Designing a minibinder against a bacterial acetyltransferase

The surface this binder covers is built largely from strands and the loops around them. It offers aromatic and aliphatic side chains, exposed backbone groups, histidines and charges of both signs. It belongs to a bacterial [ribosomal protein bS18]-alanine N-acetyltransferase, and the binder is a 66-residue protein with three helices. All structures and outcomes here are computed predictions, not laboratory measurements.

Target sequence: MEAGDIDEVLEIERESFPKPWTRPMFEGELKNPVAFSYTLTLRPREGVVEIGGYCVLWVVHGEGHILNIAVNPKYRGKGVATRLLSLMLALMKRNMVYEVFLEVRVSNEVARGLYRKFGFRESFVRKNYYGDEDAIVMVLDL

Starting binder: SEEEFRARVRERVDEKLDENAEEIEERMERSGLPLAGLYEFFRDDPDGRAYFFRLIDEAVAEVAAQ

Modelled complex:
């Protein structure tokens, strides 16, 4: 992810979450040495390049944390989230990560199902984590 | 390169976490949050977050001075 991607990322972010990340949050993670921010780009037709999805993660002392992952609504149902997760986990393995953490809204059954297919287990609940909903913390051992 | 600098900073942060492991454990115990691990302390606890970003700033300065 580059600074020039943030406008397109923010448009996807606002369409994807009830409480979207802000521009300063994305810009802050681009400057954060422990953060990795990726975009997955797609070429739907000649001369056109679009962001299919993006992610932000931290790698610290053998622990990985997925802070944000989103799929462009135009490209849902095309395996973009699966590709992003696979790439993030491969990166984490190369960086000697042994445990991966994420939070997900308790109501987001689709995302929870996807994470379980990757081997994430539901660990515990953080009450009112999102302000309007509880989070489930999910963990994957690598 | 910028990427090499960032990688060196990450290594230095990891070393500082090892060097300060006892202090970090004490701070985590005082937080009173049901923390699942080190990461949640650094991300979600105000004191943990401030501590972590101070360690990052120190690591950046140390690597830049080399």
């Amino acid at each position: 992810m580059e600074a020039g991607d943030i406008d397109e990322v923010l448009e996807i972010e606002r369409e994807s979450f009830p409480k979207p990340w802000t521009r300063p949050m994305f810009e802050g993670e681009l400057k954060n040495p422990v953060a990795f921010s990726y975009t997955l780009t797609l070429r739907p037709r000649e001369g056109v390049v679009e962001i299919g999805g993006y992610c932000v993660l931290w790698v610290v002392h053998g622990e990985g944390h997925i802070l944000n992952i989103a799929v462009n609504p135009k490209y849902r149902g095309k395996g973009v989230a699966t590709r992003l997760l696979s790439l993030m986990l491969a990166l984490m393995k190369r960086n000697m990560v042994y445990e991966v953490f994420l939070e997900v809204r308790v109501s987001n059954e689709v995302a929870r199902g996807l994470y379980r297919k990757f081997g994430f287990r539901e660990s515990f609940v953080r009450k009112n984590y999102y302000g309007d909903e509880d989070a489930i913390v999910m963990v994957l051992d690598l | 390169s910028e990427e090499e600098f960032r990688a060196r900073v990450r290594e230095r942060v990891d070393e500082k976490l090892d060097e300060n492991a006892e202090e970090i454990e004490e701070r985590m115990e005082r937080s009173g949050l049901p923390l699942a691990g080190l990461y949640e302390f650094f991300r979600d606890d105000p004191d943990g977050r401030a501590y972590f970003f101070r360690l990052i700033d120190e690591a950046v300065a140390e690597v830049a001075a080399q």

At the start, the binder's first helix runs past target Pro33, Val34 and His61. The following loop and second helix reach target His65, Glu103, Phe124 and Arg126, while the third helix meets target Val34, Trp58 and Val60. Each trial edits the best design so far, called the parent sequence, and is compared with it.

Would swapping the parent sequence for the L33R variant improve predicted binding? Yes, it is an improvement, and the edit is carried forward. In the binder's loop, Leu33 has no consistent target contact, while Arg33 lies near target Arg126. Neighbouring positive charges do not explain a gain. The benefit may be indirect, since binder Ala36 now rests against target Phe101 and the backbone of binder Leu38 hydrogen-bonds to target Glu63.

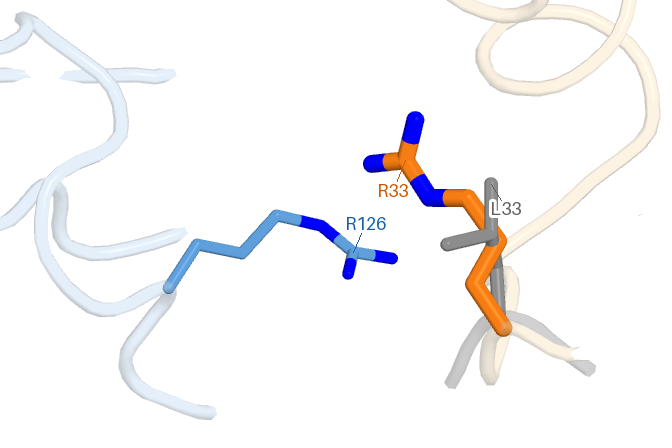
L33R near target Arg126, with the old side chain gray, the new one orange and the target blue. Dashes in these pictures mark polar contacts in a single prediction; some don't hold up in repeat predictions, and the text doesn't count them.

Would E26R, L38K and F41L together make predicted binding worse or better? Far better, and all three join the parent sequence. Binder positions 26 and 41, in the first and second helices, have no stable target contact before or after. In the loop, Lys38 keeps the backbone bond to target Glu63 but gives up leucine's packing there. Binder Tyr39 shifts from target His65, Phe101 and Glu103 to lie against target Val60 and hydrogen-bond to His61, and binder Pro34 settles on target Phe124. This rearrangement may underlie the gain, though no single edit can be credited.

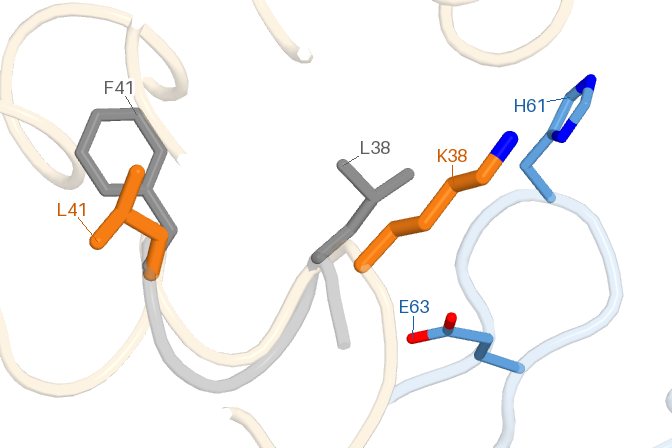
L38K and F41L, with target His61 and Glu63.

Is it correct to say that the R10H, K38Y and R49N variant is predicted to outperform the parent sequence? No, it falls far short. In the first helix, His10 still hydrogen-bonds to the backbone of target Pro33 and also reaches target Val59, but lacks arginine's packing against the proline. Binder Tyr38 leans on target Val60, His61 and Glu63, while binder Tyr39 loses its bonds to the latter two, suggesting that the tyrosines compete. In the third helix, Asn49 gives up only faint contact with target Glu29 and Trp58.

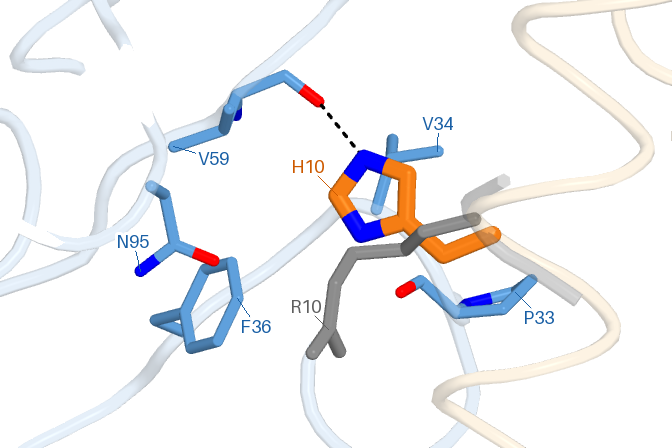
R10H, with target Pro33, Val34, Phe36 and Val59.

Would R6Q, R10V and F53M strengthen the binder's modelled grip? No, they weaken it greatly. From the first helix, Arg6 hydrogen-bonds to the backbone of target Leu30, Asn32 and Ala35, whereas Gln6 reaches only Pro33. Binder Val10 keeps target Val34 but loses Pro33 and Phe36. In the third helix, Phe53 lies against target Asn32 and Trp58, while Met53 merely brushes Asn32. Each edit thins the interface, and their shares of the loss cannot be separated.

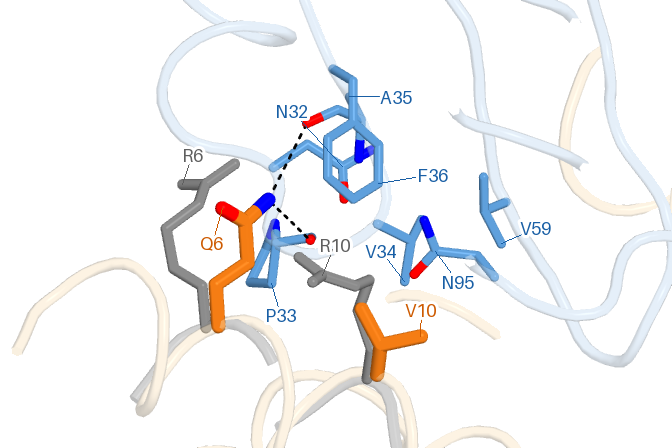
R6Q and R10V, with target residues Asn32 through Phe36.

Is the R10L variant predicted to be the better binder? No, it is predicted to be worse. Leucine still touches target Val34, but loses the packing against target Pro33 and Phe36 and the hydrogen bond to the Pro33 backbone. Binder Arg6 also changes its backbone partners. Arginine probably suits position 10 because it combines a long stem for packing with a tip that donates hydrogen bonds.

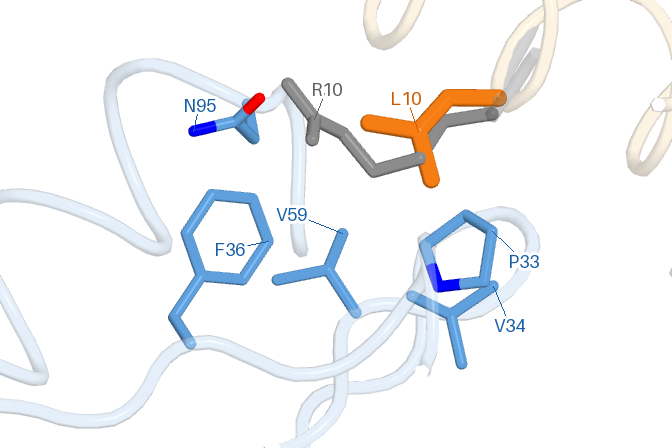
R10L, with target Pro33, Val34 and Phe36.

Would replacing the parent sequence with the G37T variant improve the prediction? No, it is a large setback. Gly37 in the binder's loop grazes target Glu63 and Phe101, while threonine makes no lasting contact. Farther away, binder Arg6 loses its bond to target Leu30, and binder Asp18 its packing against target His61. The direct contacts explain little, but the loop may need glycine's small size or backbone freedom, which branched threonine lacks.

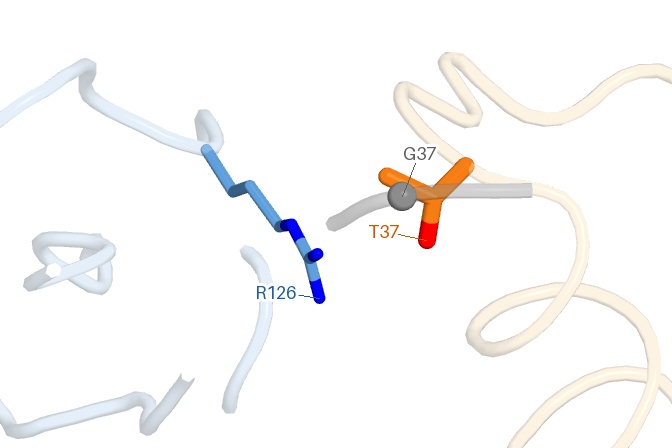
G37T with target Arg126, the old binder laid onto the new pose.

Hypothetically, would F52Y make binding worse or better? Far worse, by prediction. At this position in the binder's third helix, both rings sit against target Val34, Trp58 and Val60, so the contacts alone do not account for the drop. A plausible reason is that tyrosine brings a hydroxyl into a hydrophobic patch, where it sheds water without gaining a hydrogen bond to the target.

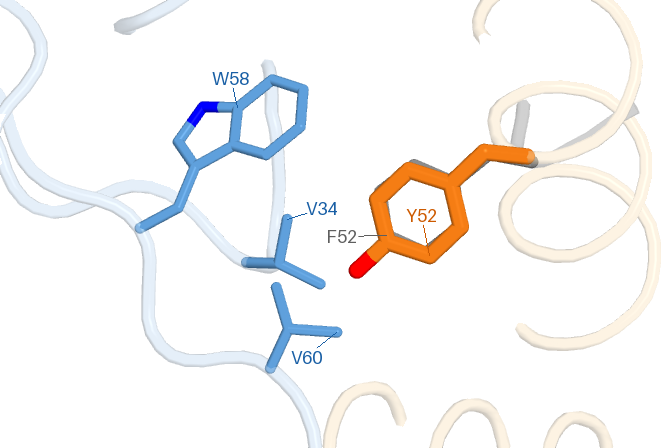
F52Y, with target Val34, Trp58 and Val60.

Is it correct to expect the E40G variant to outperform the parent sequence? No, predicted performance is on par, and the edit is not kept. Glu40 in the binder's second helix forms a salt bridge with target Arg126 but also sits near the negative target Glu103. Glycine only skims target Glu63 and His65. Binder Asp44 takes over both the salt bridge and the unfavorable neighbour, which may be why so little changes.

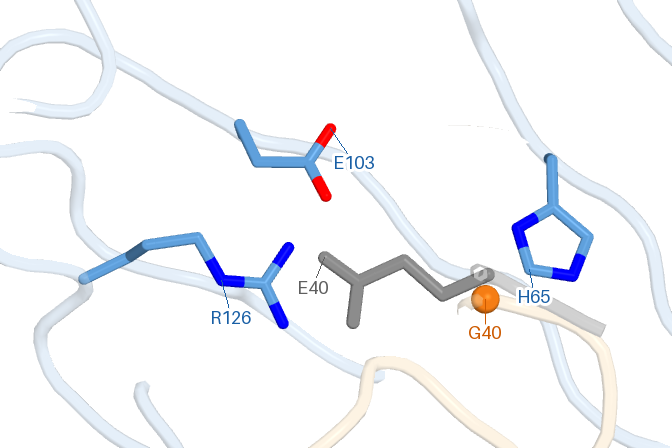
E40G, with target His65, Glu103 and Arg126.

Would R6Q, K38S and Y39L tighten the predicted hold on the target? No, they loosen it greatly. Binder Gln6 loses arginine's bonds to the target backbone, and Ser38 loses the backbone bond to target Glu63. Binder Leu39 still lies against target Val60 and Glu63 but no longer engages His61, and it has no hydroxyl to offer. Hydrogen bonds vanish from both helix and loop, so the damage may have several sources.

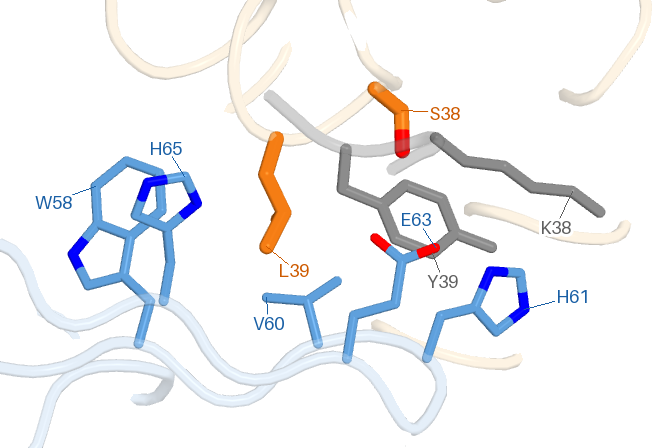
Y39L and K38S, with target Val60, His61 and Glu63.

Is the V9R, D14L and E40Q variant predicted to bind better? No, it is predicted to be far worse. It cannot be placed reliably on the target, so its contacts are unknown. In the parent sequence's first helix, Val9 rests on target Pro33 and Asp14 hydrogen-bonds to the backbone of target His61. A bulky charge at the first site, a nonpolar side chain at the second and the loss of binder Glu40's charge could each contribute.

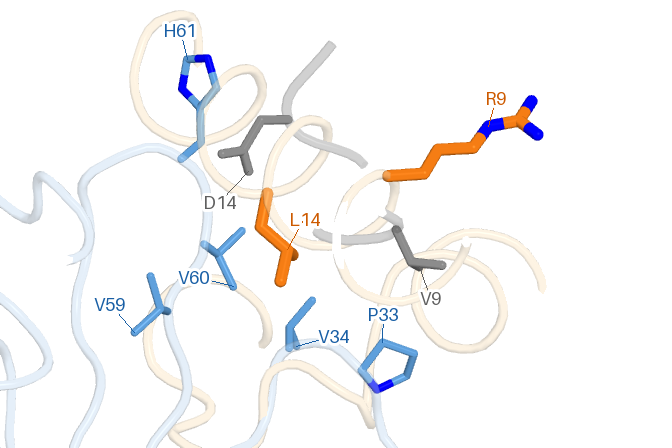
V9R and D14L with target Pro33, Val34 and His61, the variant laid onto the parent sequence's pose.

Would trading the parent sequence for the F52N variant improve computed binding? No, it is a major setback. Small, polar asparagine loses the ring's contacts with target Val34, Trp58 and Val60, and binder Arg6 and Arg10 lose their bonds to target Leu30 and Pro33, respectively. Together with F52Y, this suggests that the patch needs a side chain that is both large and nonpolar.

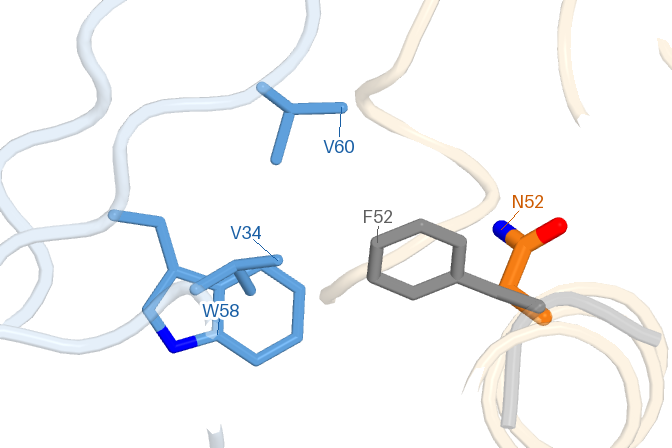
F52N, with target Val34, Trp58 and Val60.

Would D14T, D18T and L35R leave modelled binding worse or better? Worse. In the binder's first helix, Asp14 and Asp18 both hydrogen-bond to target His61. Thr14 keeps only the packing, and Thr18 scarcely reaches it. Binder loop position 35 stays in glancing contact with target Phe124 and Arg126. The lost hydrogen bonds seem the likelier cause, although no edit is tested alone.

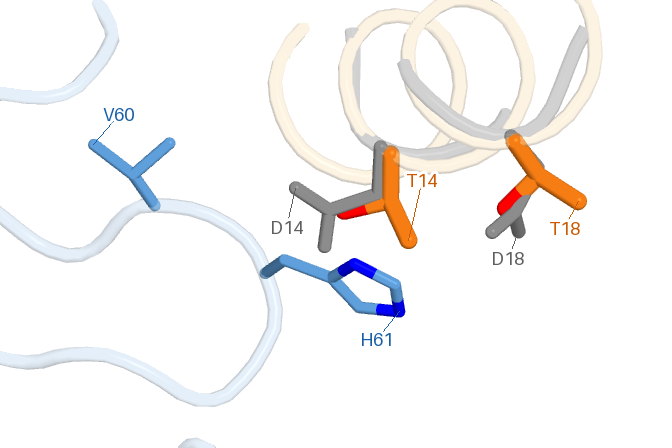
D14T and D18T, with target Val60 and His61.

Is it correct to say that the K38H variant beats the parent sequence in predicted binding? No, it underperforms by a wide margin. Histidine keeps the backbone bond to target Glu63 and even adds packing and a side-chain hydrogen bond there. However, binder Tyr39 gives up target Val60 and its bond to His61, returning to His65, Phe101 and Glu103, and binder Pro34 leaves target Phe124. The local gain appears to cost the loop the arrangement it acquired in the second trial.

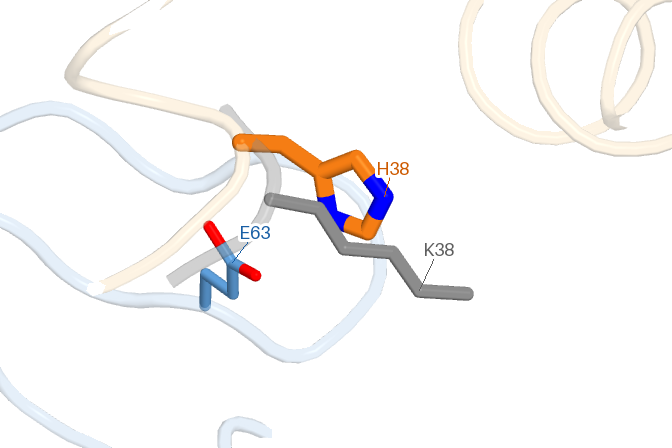
K38H, with target Glu63.

Would K38R, Y39H and R49T be expected to strengthen the grip? No, the predicted grip is far weaker. Binder Arg38 forms a salt bridge with target Glu63 and bonds to the backbone of target His61. Binder His39, however, lies on target His65 and Phe101, away from tyrosine's partners, and binder Pro34 and Ala36 lose their target contacts. Binder Thr49 forfeits only slight contact. Again, new bonds at position 38 do not seem to make up for a disturbed loop.

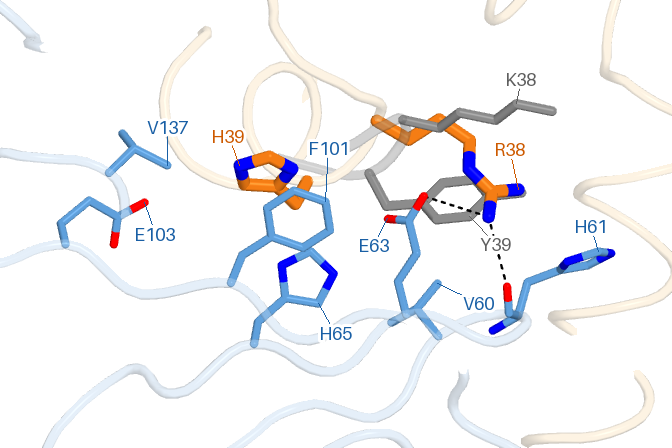
Y39H and K38R, with target His61, Glu63, His65 and Phe101.

Is the D18E variant predicted to be the stronger binder? No, it is comparable, and the parent sequence stays. Like aspartate, glutamate lies against target His61 and hydrogen-bonds to it. This position in the first helix apparently tolerates extra length when the carboxylate is retained.

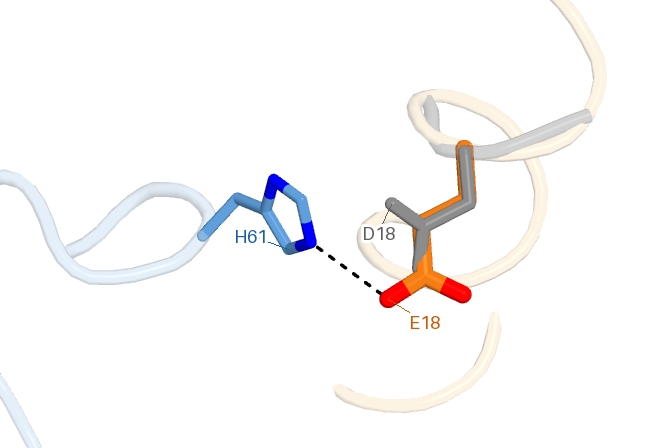
D18E, with target His61.

Would exchanging the parent sequence for the R33W, Y39G and I56S variant improve predicted binding? No, it is a large setback. No dependable bound arrangement emerges, so only the old contacts offer clues. The edits put a bulky ring where binder Arg33 neighbours target Arg126, remove the tyrosine that meets target Val60 and His61, and shrink the third-helix side chain that covers target Pro33. Any of these could matter.

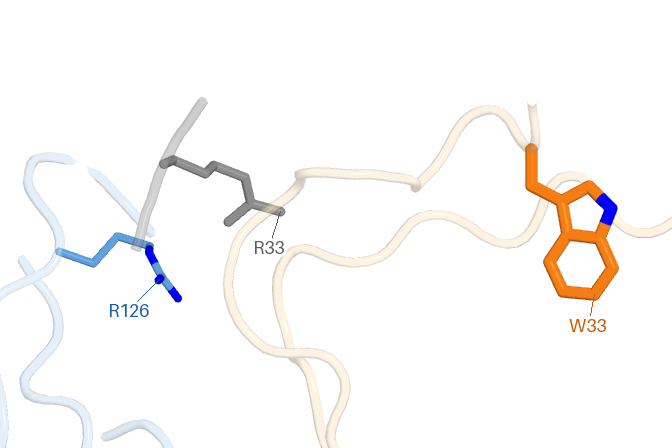
R33W with target Arg126, the variant laid onto the parent sequence's pose.

The best design overall comes from the second trial and carries E26R, L33R, L38K and F41L. It is predicted to bind far better than the start, with a confidently modelled interface.

Final binder: SEEEFRARVRERVDEKLDENAEEIERRMERSGRPLAGKYELFRDDPDGRAYFFRLIDEAVAEVAAQ

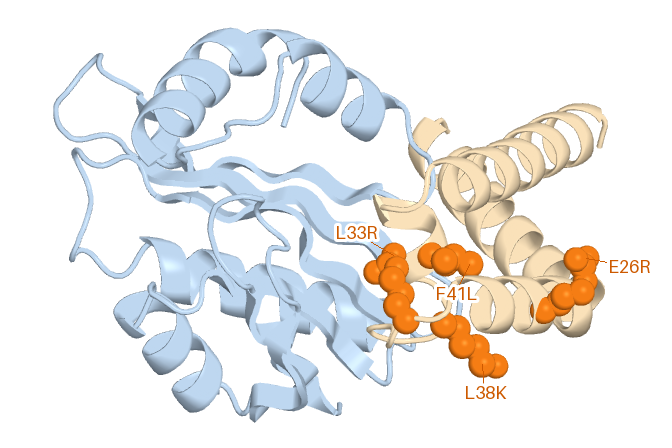
The whole final complex, with the target pale blue, the binder pale orange and the side chains changed by E26R, L33R, L38K and F41L as orange spheres.

Against this target, the predictions favor phenylalanine at binder position 52 on target Val34, Trp58 and Val60, with binder Phe53 and Ile56 packing nearby. In the first helix, they favor arginine at position 10, and probably 6, to reach the target backbone around Pro33, and apparently carboxylates at 14 and 18 facing target His61. Binder Arg43 links target His65, Glu103 and Tyr129, though no trial tests it, while the side chain of binder Glu40 appears dispensable.

In the binder's loop, the predictions favor Arg33, Gly37 and Lys38, with Tyr39 turned toward target Val60 and His61. They argue against polar groups at binder position 52, a shorter nonpolar side chain at 10, branching at 37, and edits at 38 that add local contacts while displacing the neighbouring tyrosine.